Shaping an antibody against a HigA antitoxin

The target is a HigA family addiction module antitoxin from Gammaproteobacteria, possibly just one domain of it. The site spans several helices and neighboring loops, including the start of the chain.

Target sequence: MSVTDAAKSLGVTRTALSRILNGSTGISADMALRLEAALDTSAEMWTSMQSQYELWCASQQDRPEIKPILVHL

Starting antibody Fv: VH: QVQLVQSGAEVKKPGASVKVSCKASGYTFTDIYIHWVRQAPGQGLEWMGTIDPKSGNTNYAQKFQGRVSMTRDTSTSTVYMELSSLRYEDTAVYYCARPNTPLFRAMGLFGGGEFHYWGQGTLVTVSS VL: QSVLTQPASVSGSPGQSITISCTGTSSDLGDDNLVSWYQQHPGKAPKLMIYEDSKRPSGVSSRFSGSKSGNTASLTISGLQAEDEADYYCFSVTDDDEPVFGGGTKLTVL

The predicted pose of the binder on its target:
Amino acid sequence: MSVTDAAKSLGVTRTALSRILNGSTGISADMALRLEAALDTSAEMWTSMQSQYELWCASQQDRPEIKPILVHL
Amino acid sequence: QVQLVQSGAEVKKPGASVKVSCKASGYTFTDIYIHWVRQAPGQGLEWMGTIDPKSGNTNYAQKFQGRVSMTRDTSTSTVYMELSSLRYEDTAVYYCARPNTPLFRAMGLFGGGEFHYWGQGTLVTVSS
Amino acid sequence: QSVLTQPASVSGSPGQSITISCTGTSSDLGDDNLVSWYQQHPGKAPKLMIYEDSKRPSGVSSRFSGSKSGNTASLTISGLQAEDEADYYCFSVTDDDEPVFGGGTKLTVL
Repeated sequence: MSVTDAAKSLGVTRTALSRILNGSTGISADMALRLEAALDTSAEMWTSMQSQYELWCASQQDRPEIKPILVHL
Repeated sequence: QVQLVQSGAEVKKPGASVKVSCKASGYTFTDIYIHWVRQAPGQGLEWMGTIDPKSGNTNYAQKFQGRVSMTRDTSTSTVYMELSSLRYEDTAVYYCARPNTPLFRAMGLFGGGEFHYWGQGTLVTVSS
Repeated sequence: QSVLTQPASVSGSPGQSITISCTGTSSDLGDDNLVSWYQQHPGKAPKLMIYEDSKRPSGVSSRFSGSKSGNTASLTISGLQAEDEADYYCFSVTDDDEPVFGGGTKLTVL
């Protein structure tokens, strides 16, 4: 699928979608709900994309060693 | 440190094929599309196509349909570009390049982004 | 033939500002097409200087700025320096989702 076709299906401009996919622009929860109300898309899809990008950016950075906190059930 | 390291220069005869490699390091190889761009001597830049390194799916420029094949080996974090039926005008420096976002590949969308990281280039000379 | 049109060359003196233009059709370089700029020194790979019309990647000098109006994008280099002498390419993804480069502009610093 192309960015153009996806933007049409989501009811956004091609540049708006490209900026989101570049991680340059987030979509607020309010905007995600507006898009869900106006389009056949879920608000969770939009917020999930932003969260996945933020996690990816963070995963590229160094961290101290973190040991798991183990809880036996 | 993201790096894209390409194979060395090649000399080929007209009608032969060439296969250029691009080894990625410094990030998760399967997260991000890799593109190929070429530049003939004294000429501008020309996009050839894109590969999804996770699935192997490709999107080629129409000019190269039928002559270009892009593949990858996830065990070595390497993509390959093979150009067949070489002509004198295929003499060029061939670059691999990558955007700085996983989201185009994650959503399965071609036709976006820009090239934040480039390989050093591979000169392919086609001569008799 | 290049989809995006740039002047073949531009020149300026050290310390001056220069602007490189890039023009396309509304489907190649319009409201719905983000523009990038690449710098290339002889024998080197291109380097991204501007993306999304006006953003600079980390490590790119604030002397480089980008803008777009109508179907024309502009790269402006202020405080021109000898190391700015290079080829410059505009870049866009068309409404058909095809990555395209301009024909390139040779910048000479006199």

Numbering runs sequentially along each chain. Antibody residues are marked heavy or light, and unmarked residues belong to the target. Every structure and binding effect here is a computed prediction, not a laboratory measurement. Each candidate carries one or more swaps and is compared with the incumbent, the best design so far.

1. Problem: Relative to the starting design, is light D32N predicted to bind more tightly or more loosely? Solution: Neither; it comes out about level. This CDR-L1 residue rests against R14 as either aspartate or asparagine, suggesting that its negative charge contributes little here. The starting design remains the incumbent.

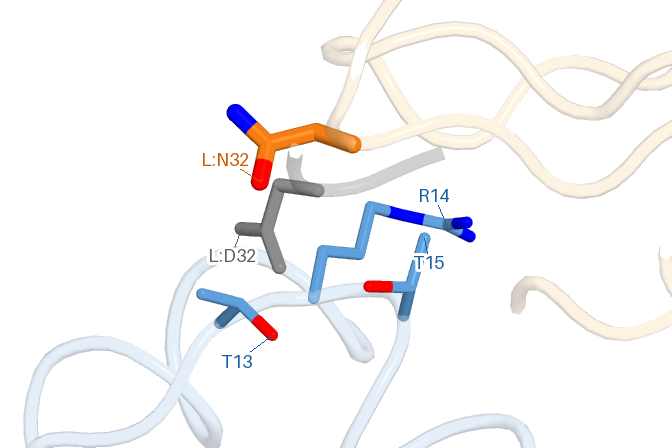
Light D32N near T13, R14 and T15, with the old side chain gray, the new one orange and target residues blue. These views use one predicted model apiece and draw its polar contacts as dashes; only those that persist from model to model count as bonds in the text.

2. Problem: If built, would a candidate with heavy N100S, heavy F104T and light D97K be expected to beat the incumbent? Solution: Probably not; it falls far short, with no reliable modelled pose. In the incumbent, heavy N100 only grazes Y53 and W56, heavy F104 lies against V3 and L21, and light D97 forms a salt bridge with R14. Shrinking a hydrophobic contact and putting lysine beside arginine could both hurt, but their effects cannot be separated.

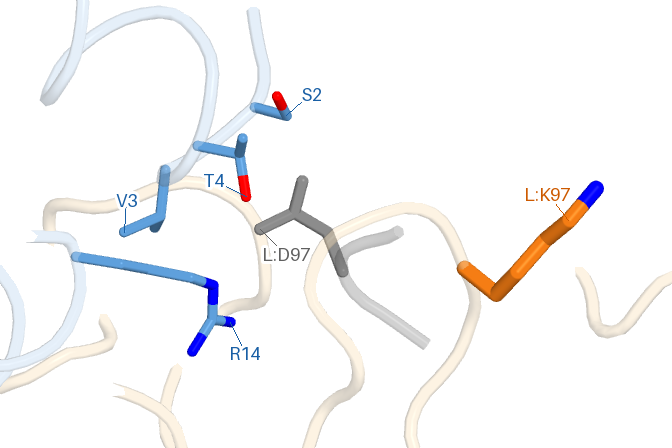
Light D97K overlaid on the earlier pose, near S2, T4 and R14.

3. Problem: Does heavy F110P gain or lose predicted affinity? Solution: It loses affinity, and its placement becomes uncertain. Heavy F110, in CDR-H3, makes backbone hydrogen bonds with M1 and V3. Proline lacks a backbone NH and restricts the chain's shape, so it may distort this loop. The incumbent stays.

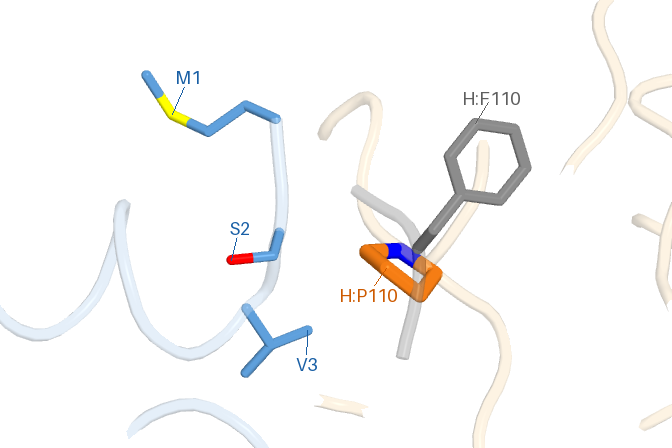
Heavy F110P overlaid on the earlier pose, near M1, S2 and V3.

4. Problem: Is light N33L expected to lose affinity? Solution: No, it gains affinity. The asparagine in CDR-L1 hardly reaches T15, whereas leucine leans on R14, whose long carbon stem can suit a nonpolar neighbor. CDR-H3 also shifts: heavy A106 meets W46 and heavy M107 meets L21 and L35, while heavy F104 leaves V3. The backbone bonds of heavy F110 disappear, so they are evidently dispensable. This candidate becomes the incumbent.

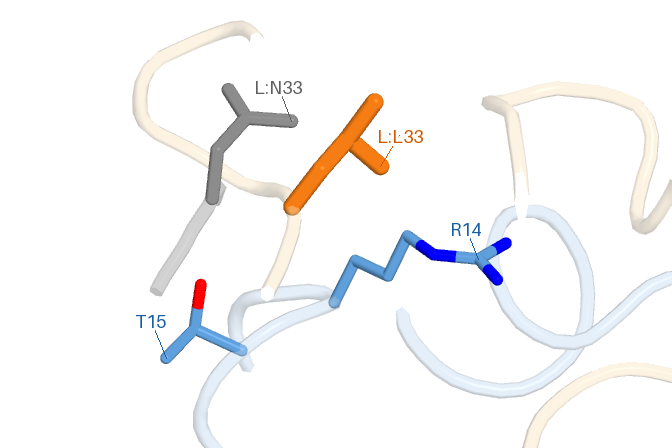
Light N33L beside R14 and T15.

5. Problem: Do heavy T101S, heavy L103F and light D32E together make a better or a worse binder? Solution: A far better one, by prediction. Heavy 101 keeps its hydrogen bond to the L21 backbone and moves from N22 toward Y53. At heavy 103, leucine touches L21, I27 and W46; phenylalanine gives up W46 but adds G23, M49, Q50 and Y53. Light E32 gains a hydrogen bond to the R14 backbone. The ring's broad coverage is an appealing explanation, though no swap is isolated. All three carry forward.

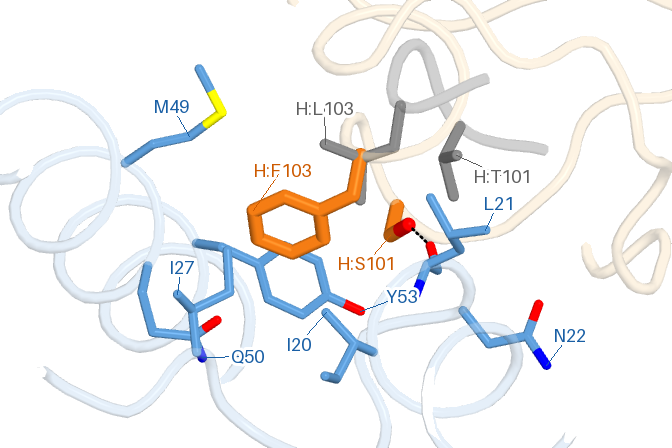
Heavy L103F and T101S among L21, N22, I27, M49, Q50 and Y53.

6. Problem: Is a candidate with heavy Y117F, light K55H and light D97W modelled as tighter or looser than the incumbent? Solution: Much looser. Heavy F117 sits closer against W56. Light H55 removes a positive charge near R19 but loses the hydrogen bond to S24. Light W97 reaches M1 and L21 at the expense of the R14 salt bridge, while heavy L109 leaves M1 and A6. The new packing apparently cannot cover these losses, and the incumbent holds.

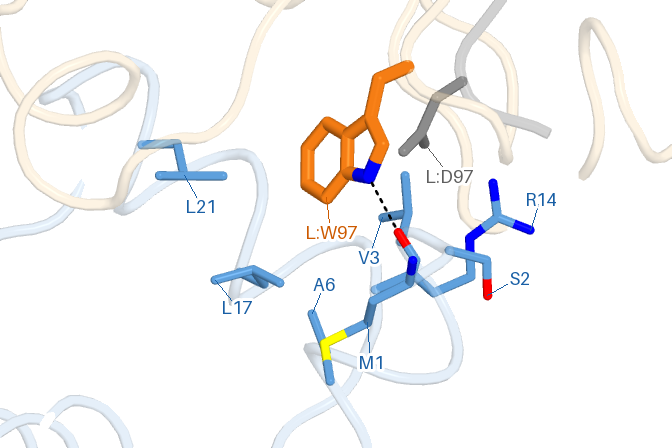
Light D97W near M1, S2, V3, R14 and L21.

7. Problem: Would heavy M107F with light L34D be expected to outdo the incumbent? Solution: Probably not; it falls well behind. Heavy M107 nestles among L21, L35, L39 and W46, and phenylalanine keeps these while adding L17. Light 34 trades packing against R19 for a salt bridge. Both sound attractive, but heavy L109 loses A6 and L21, and light E32 no longer rests on R14. The swaps may unsettle their neighbors, and neither is kept.

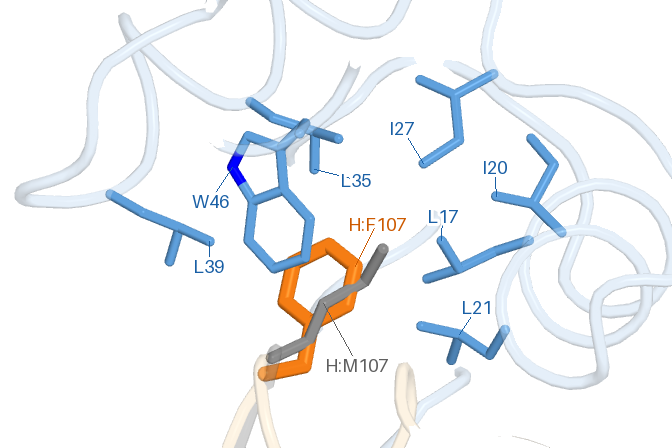
Heavy M107F among L17, L21, L35, L39 and W46.

8. Problem: Does light E32D gain or lose affinity in the prediction? Solution: Neither, to any clear degree. The shorter acid gives up its packing and hydrogen bond with R14, while its backbone still bonds to T15. Those R14 contacts seem to matter little, which points to the heavy swaps as the main source of candidate 5's gain. The incumbent keeps glutamate.

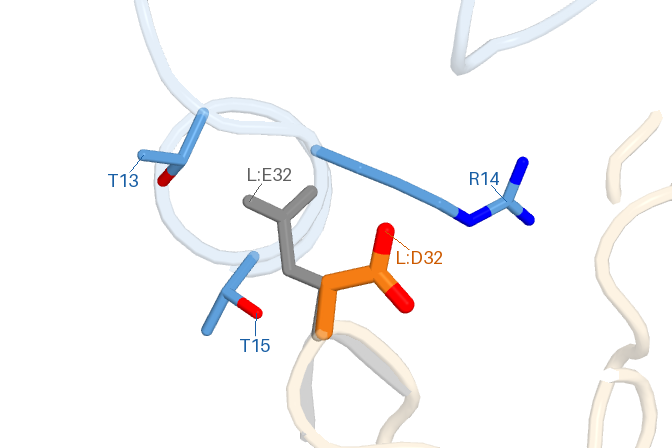
Light E32D beside T13, R14 and T15.

9. Problem: Does heavy M107L lose predicted affinity? Solution: No, affinity is roughly preserved. Leucine no longer reaches L39 but still touches L21, L35 and W46. A nonpolar side chain of similar size appears sufficient for this pocket. With no gain, methionine stays.

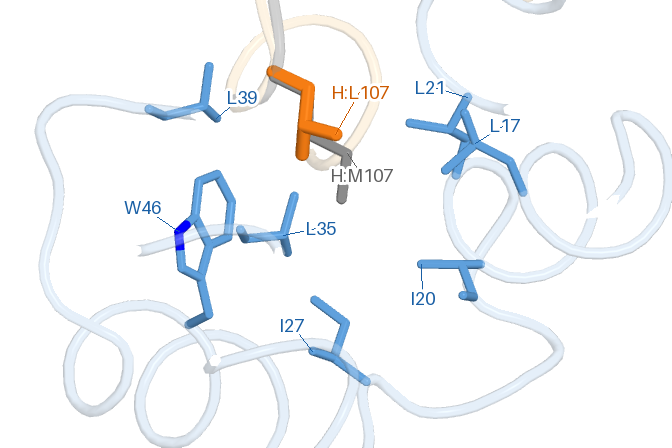
Heavy M107L among L21, L35, L39 and W46.

10. Problem: Do heavy S101I and heavy E114S make a better or a worse binder? Solution: A much worse one, as computed. Heavy I101 touches N22 and Y53 but has no hydroxyl to bond with the L21 backbone. Heavy S114 loses glutamate's hydrogen bond to N22 and finds no lasting partner. Heavy P102 also slips off Y53. Either lost bond could be responsible, and the incumbent stands.

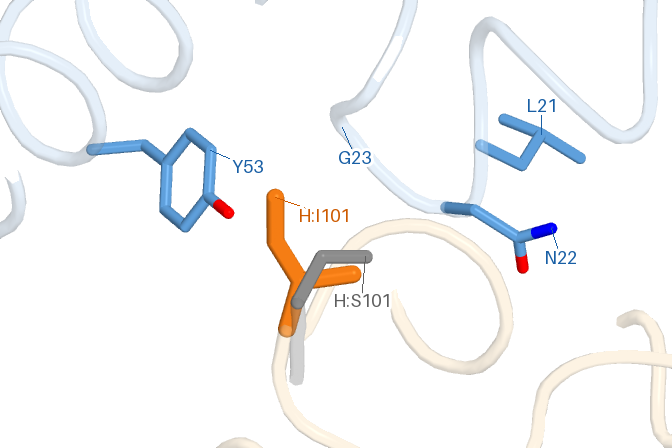
Heavy S101I near L21, N22, G23 and Y53.

11. Problem: Relative to the incumbent, is light D97M predicted to be tighter or looser? Solution: Looser. This CDR-L3 aspartate touches S2 and V3, hydrogen bonds to the V3 backbone and pairs with R14. Methionine retains only the packing against V3. This lone swap argues that the polar contacts matter, consistent with the poor showing of candidates carrying lysine or tryptophan here. Aspartate stays.

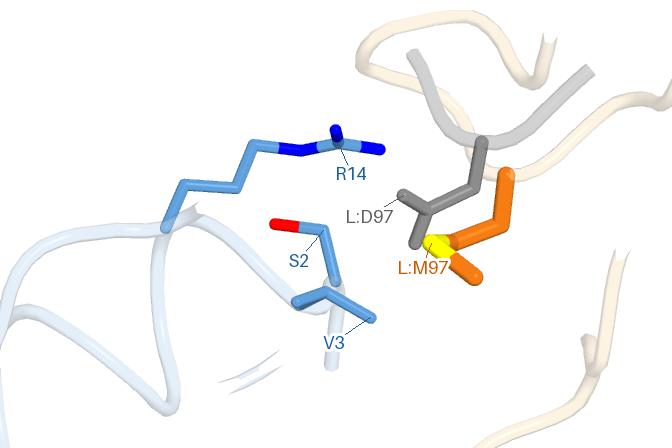
Light D97M beside S2, V3 and R14.

12. Problem: If built, would heavy S101H with heavy G111S be expected to beat the incumbent? Solution: Probably not; it trails by a wide margin. Histidine spreads over L21, N22 and G23 but loses serine's bond to the L21 backbone. Heavy S111 bonds to N22 where glycine has no stable contact, while heavy N100 loses its bond to Y53. Bulk at heavy 101 is again a suspect, although replacing glycine could also strain the loop. Both are dropped.

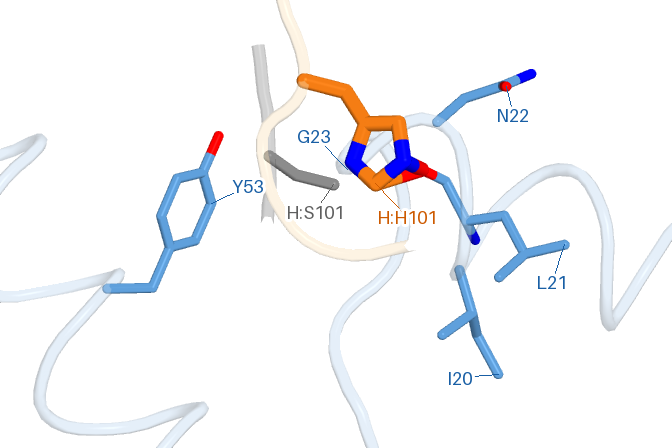
Heavy S101H near L21, N22, G23 and Y53.

13. Problem: Does pairing heavy M107F with light E32D gain or lose predicted affinity? Solution: It loses affinity. The ring picks up L17 and I27 but leaves L39. Light D32 lacks the bond to the R14 backbone, and light L34 comes off R19. Since light E32D alone is about neutral, phenylalanine is the likely cause, perhaps being too bulky or rigid for the pocket. The steeper drop in candidate 7 hints that light L34D has its own cost. The incumbent remains.

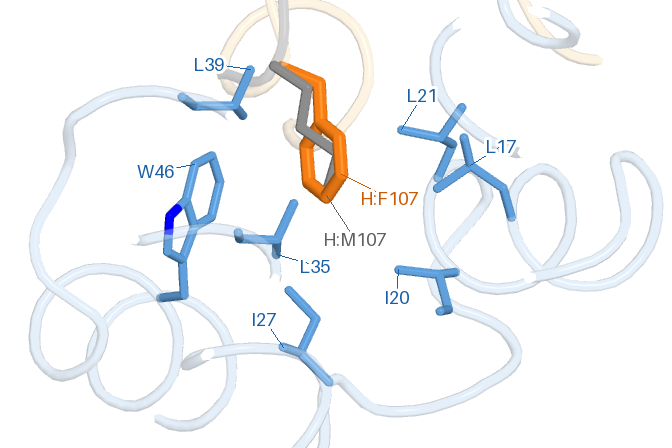
Heavy M107F among L17, L21, I27, L35 and W46.

14. Problem: Is heavy G113N computed to lose affinity? Solution: No, it stays about the same. Glycine only brushes N22, whereas asparagine packs against it and hydrogen bonds to the S18 backbone. Heavy S101 also meets N22. The contacts do not explain why these additions bring no benefit, and glycine stays.

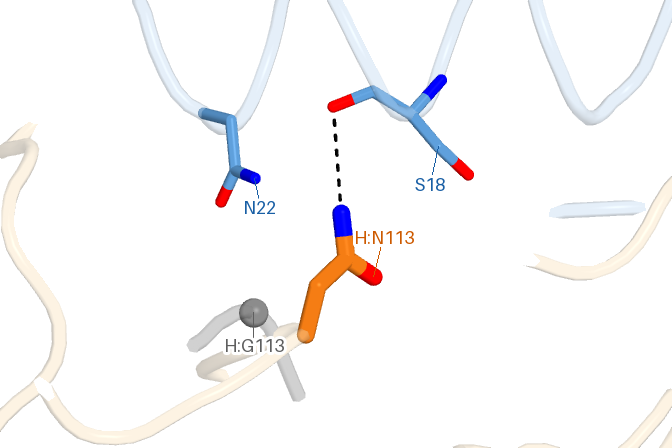
Heavy G113N beside S18 and N22.

15. Problem: Do heavy N100Q and heavy F104Y make a better or a worse binder? Solution: A better one, in the model. Heavy Q100 exchanges a hydrogen bond to Y53 for packing against both Y53 and W56. Heavy Y104 keeps a ring on L21 and adds a hydrogen bond to N22, a plausible fit where nonpolar and polar surfaces meet. The credit cannot be divided, and both swaps enter the new incumbent.

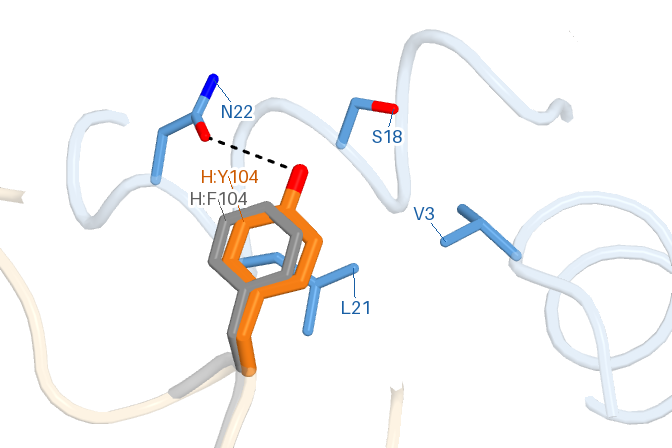
Heavy F104Y near V3, S18, L21 and N22.

16. Problem: Is a candidate with heavy S101R, light E32R and light L34G predicted to be tighter or looser? Solution: Far looser, and no dependable pose emerges. The swaps replace the small hydroxyl-bearing residue at L21, put a positive charge beside R14 and remove the leucine lying against R19. Crowding, repulsion and lost packing are all possible causes. The incumbent is unchanged.

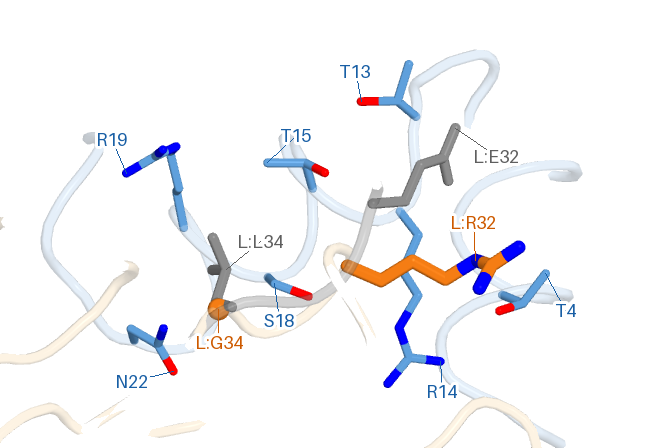
Light E32R and L34G overlaid on the earlier pose, near R14, T15 and R19.

17. Problem: Would heavy S101T, heavy A106P and light E32Y together be expected to surpass the incumbent? Solution: Probably not; they fall far below it, without a trustworthy pose. Threonine makes the L21 backbone bond in earlier designs, so it is the least obvious suspect. Proline may bend CDR-H3 where heavy A106 meets W46 and M49, and tyrosine may crowd R14 and T15. None is tested alone, and none is kept.

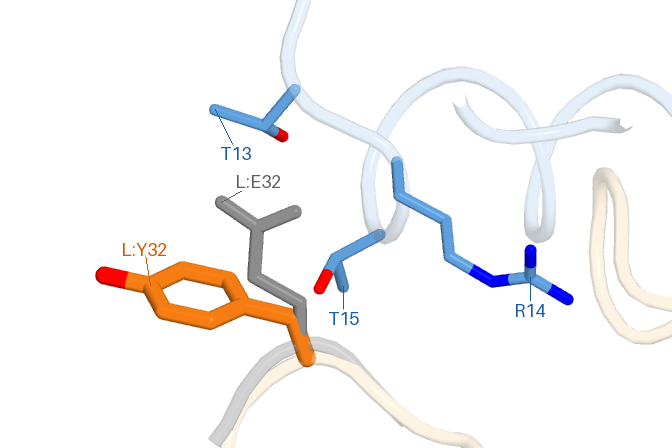
Light E32Y overlaid on the earlier pose, near T13, R14 and T15.

18. Problem: Does a candidate with heavy Y104H, heavy A106I and light E52Y gain or lose predicted affinity? Solution: It loses a great deal, and cannot be placed with confidence. Light E52, in CDR-L2, forms a salt bridge with R19 and hydrogen bonds with N22 and S24, a network tyrosine is unlikely to reproduce. Histidine may also cover L21 less well, and isoleucine may crowd W46 and M49. The blame stays shared, and the incumbent holds.

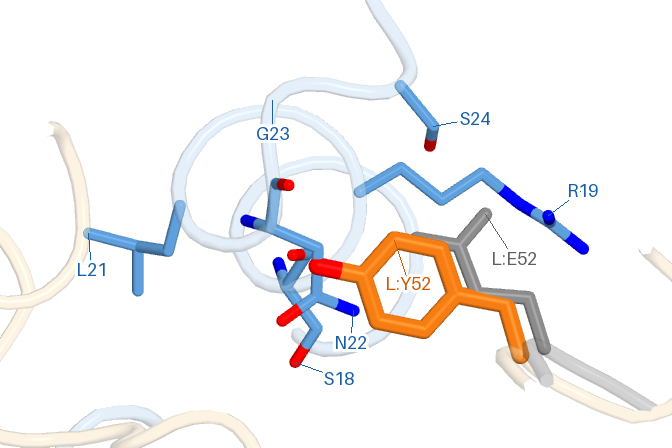
Light E52Y overlaid on the earlier pose, near R19, N22 and S24.

The best design overall is candidate 15, carrying heavy N100Q, T101S, L103F and F104Y, plus light D32E and N33L. It is predicted to bind far better than the start, with a confidently modelled interface.

Final sequences: VH: QVQLVQSGAEVKKPGASVKVSCKASGYTFTDIYIHWVRQAPGQGLEWMGTIDPKSGNTNYAQKFQGRVSMTRDTSTSTVYMELSSLRYEDTAVYYCARPQSPFYRAMGLFGGGEFHYWGQGTLVTVSS VL: QSVLTQPASVSGSPGQSITISCTGTSSDLGDELLVSWYQQHPGKAPKLMIYEDSKRPSGVSSRFSGSKSGNTASLTISGLQAEDEADYYCFSVTDDDEPVFGGGTKLTVL

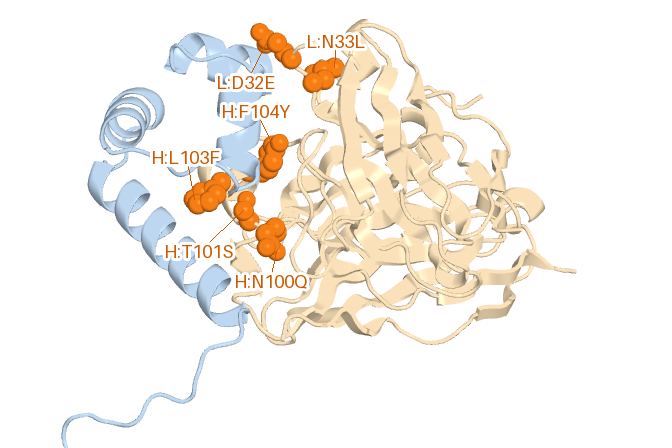
The final complex, with the target pale blue, the binder pale orange and side chains that differ from the start as orange spheres.

What does this target want? The predictions favor a CDR-H3 that wraps L21 and the surrounding nonpolar surface. That means phenylalanine at heavy 103 reaching toward Y53, tyrosine at heavy 104 bridging L21 and N22, and methionine or leucine at heavy 107 near L35 and W46. Around them, the best design has a small hydroxyl-bearing residue at heavy 101, glutamine at heavy 100, alanine at heavy 106, leucine at heavy 109 and glutamate at heavy 114 facing N22, though these are not tested singly.

On the light chain, the predictions favor aspartate at 97 to pair with R14 and leucine at 33 to lie against it. Light E52 and L34 hold R19 in the best design, while light 32 tolerates modest changes among aspartate, asparagine and glutamate.

They disfavor proline at heavy 110, phenylalanine at heavy 107 and losing the acid at light 97. Bulky residues at heavy 101 and positive charges beside R14 also appear only in poor candidates, always alongside other swaps. Extra contacts alone do not guarantee better predicted binding, especially when they displace an existing salt bridge or hydrogen bond.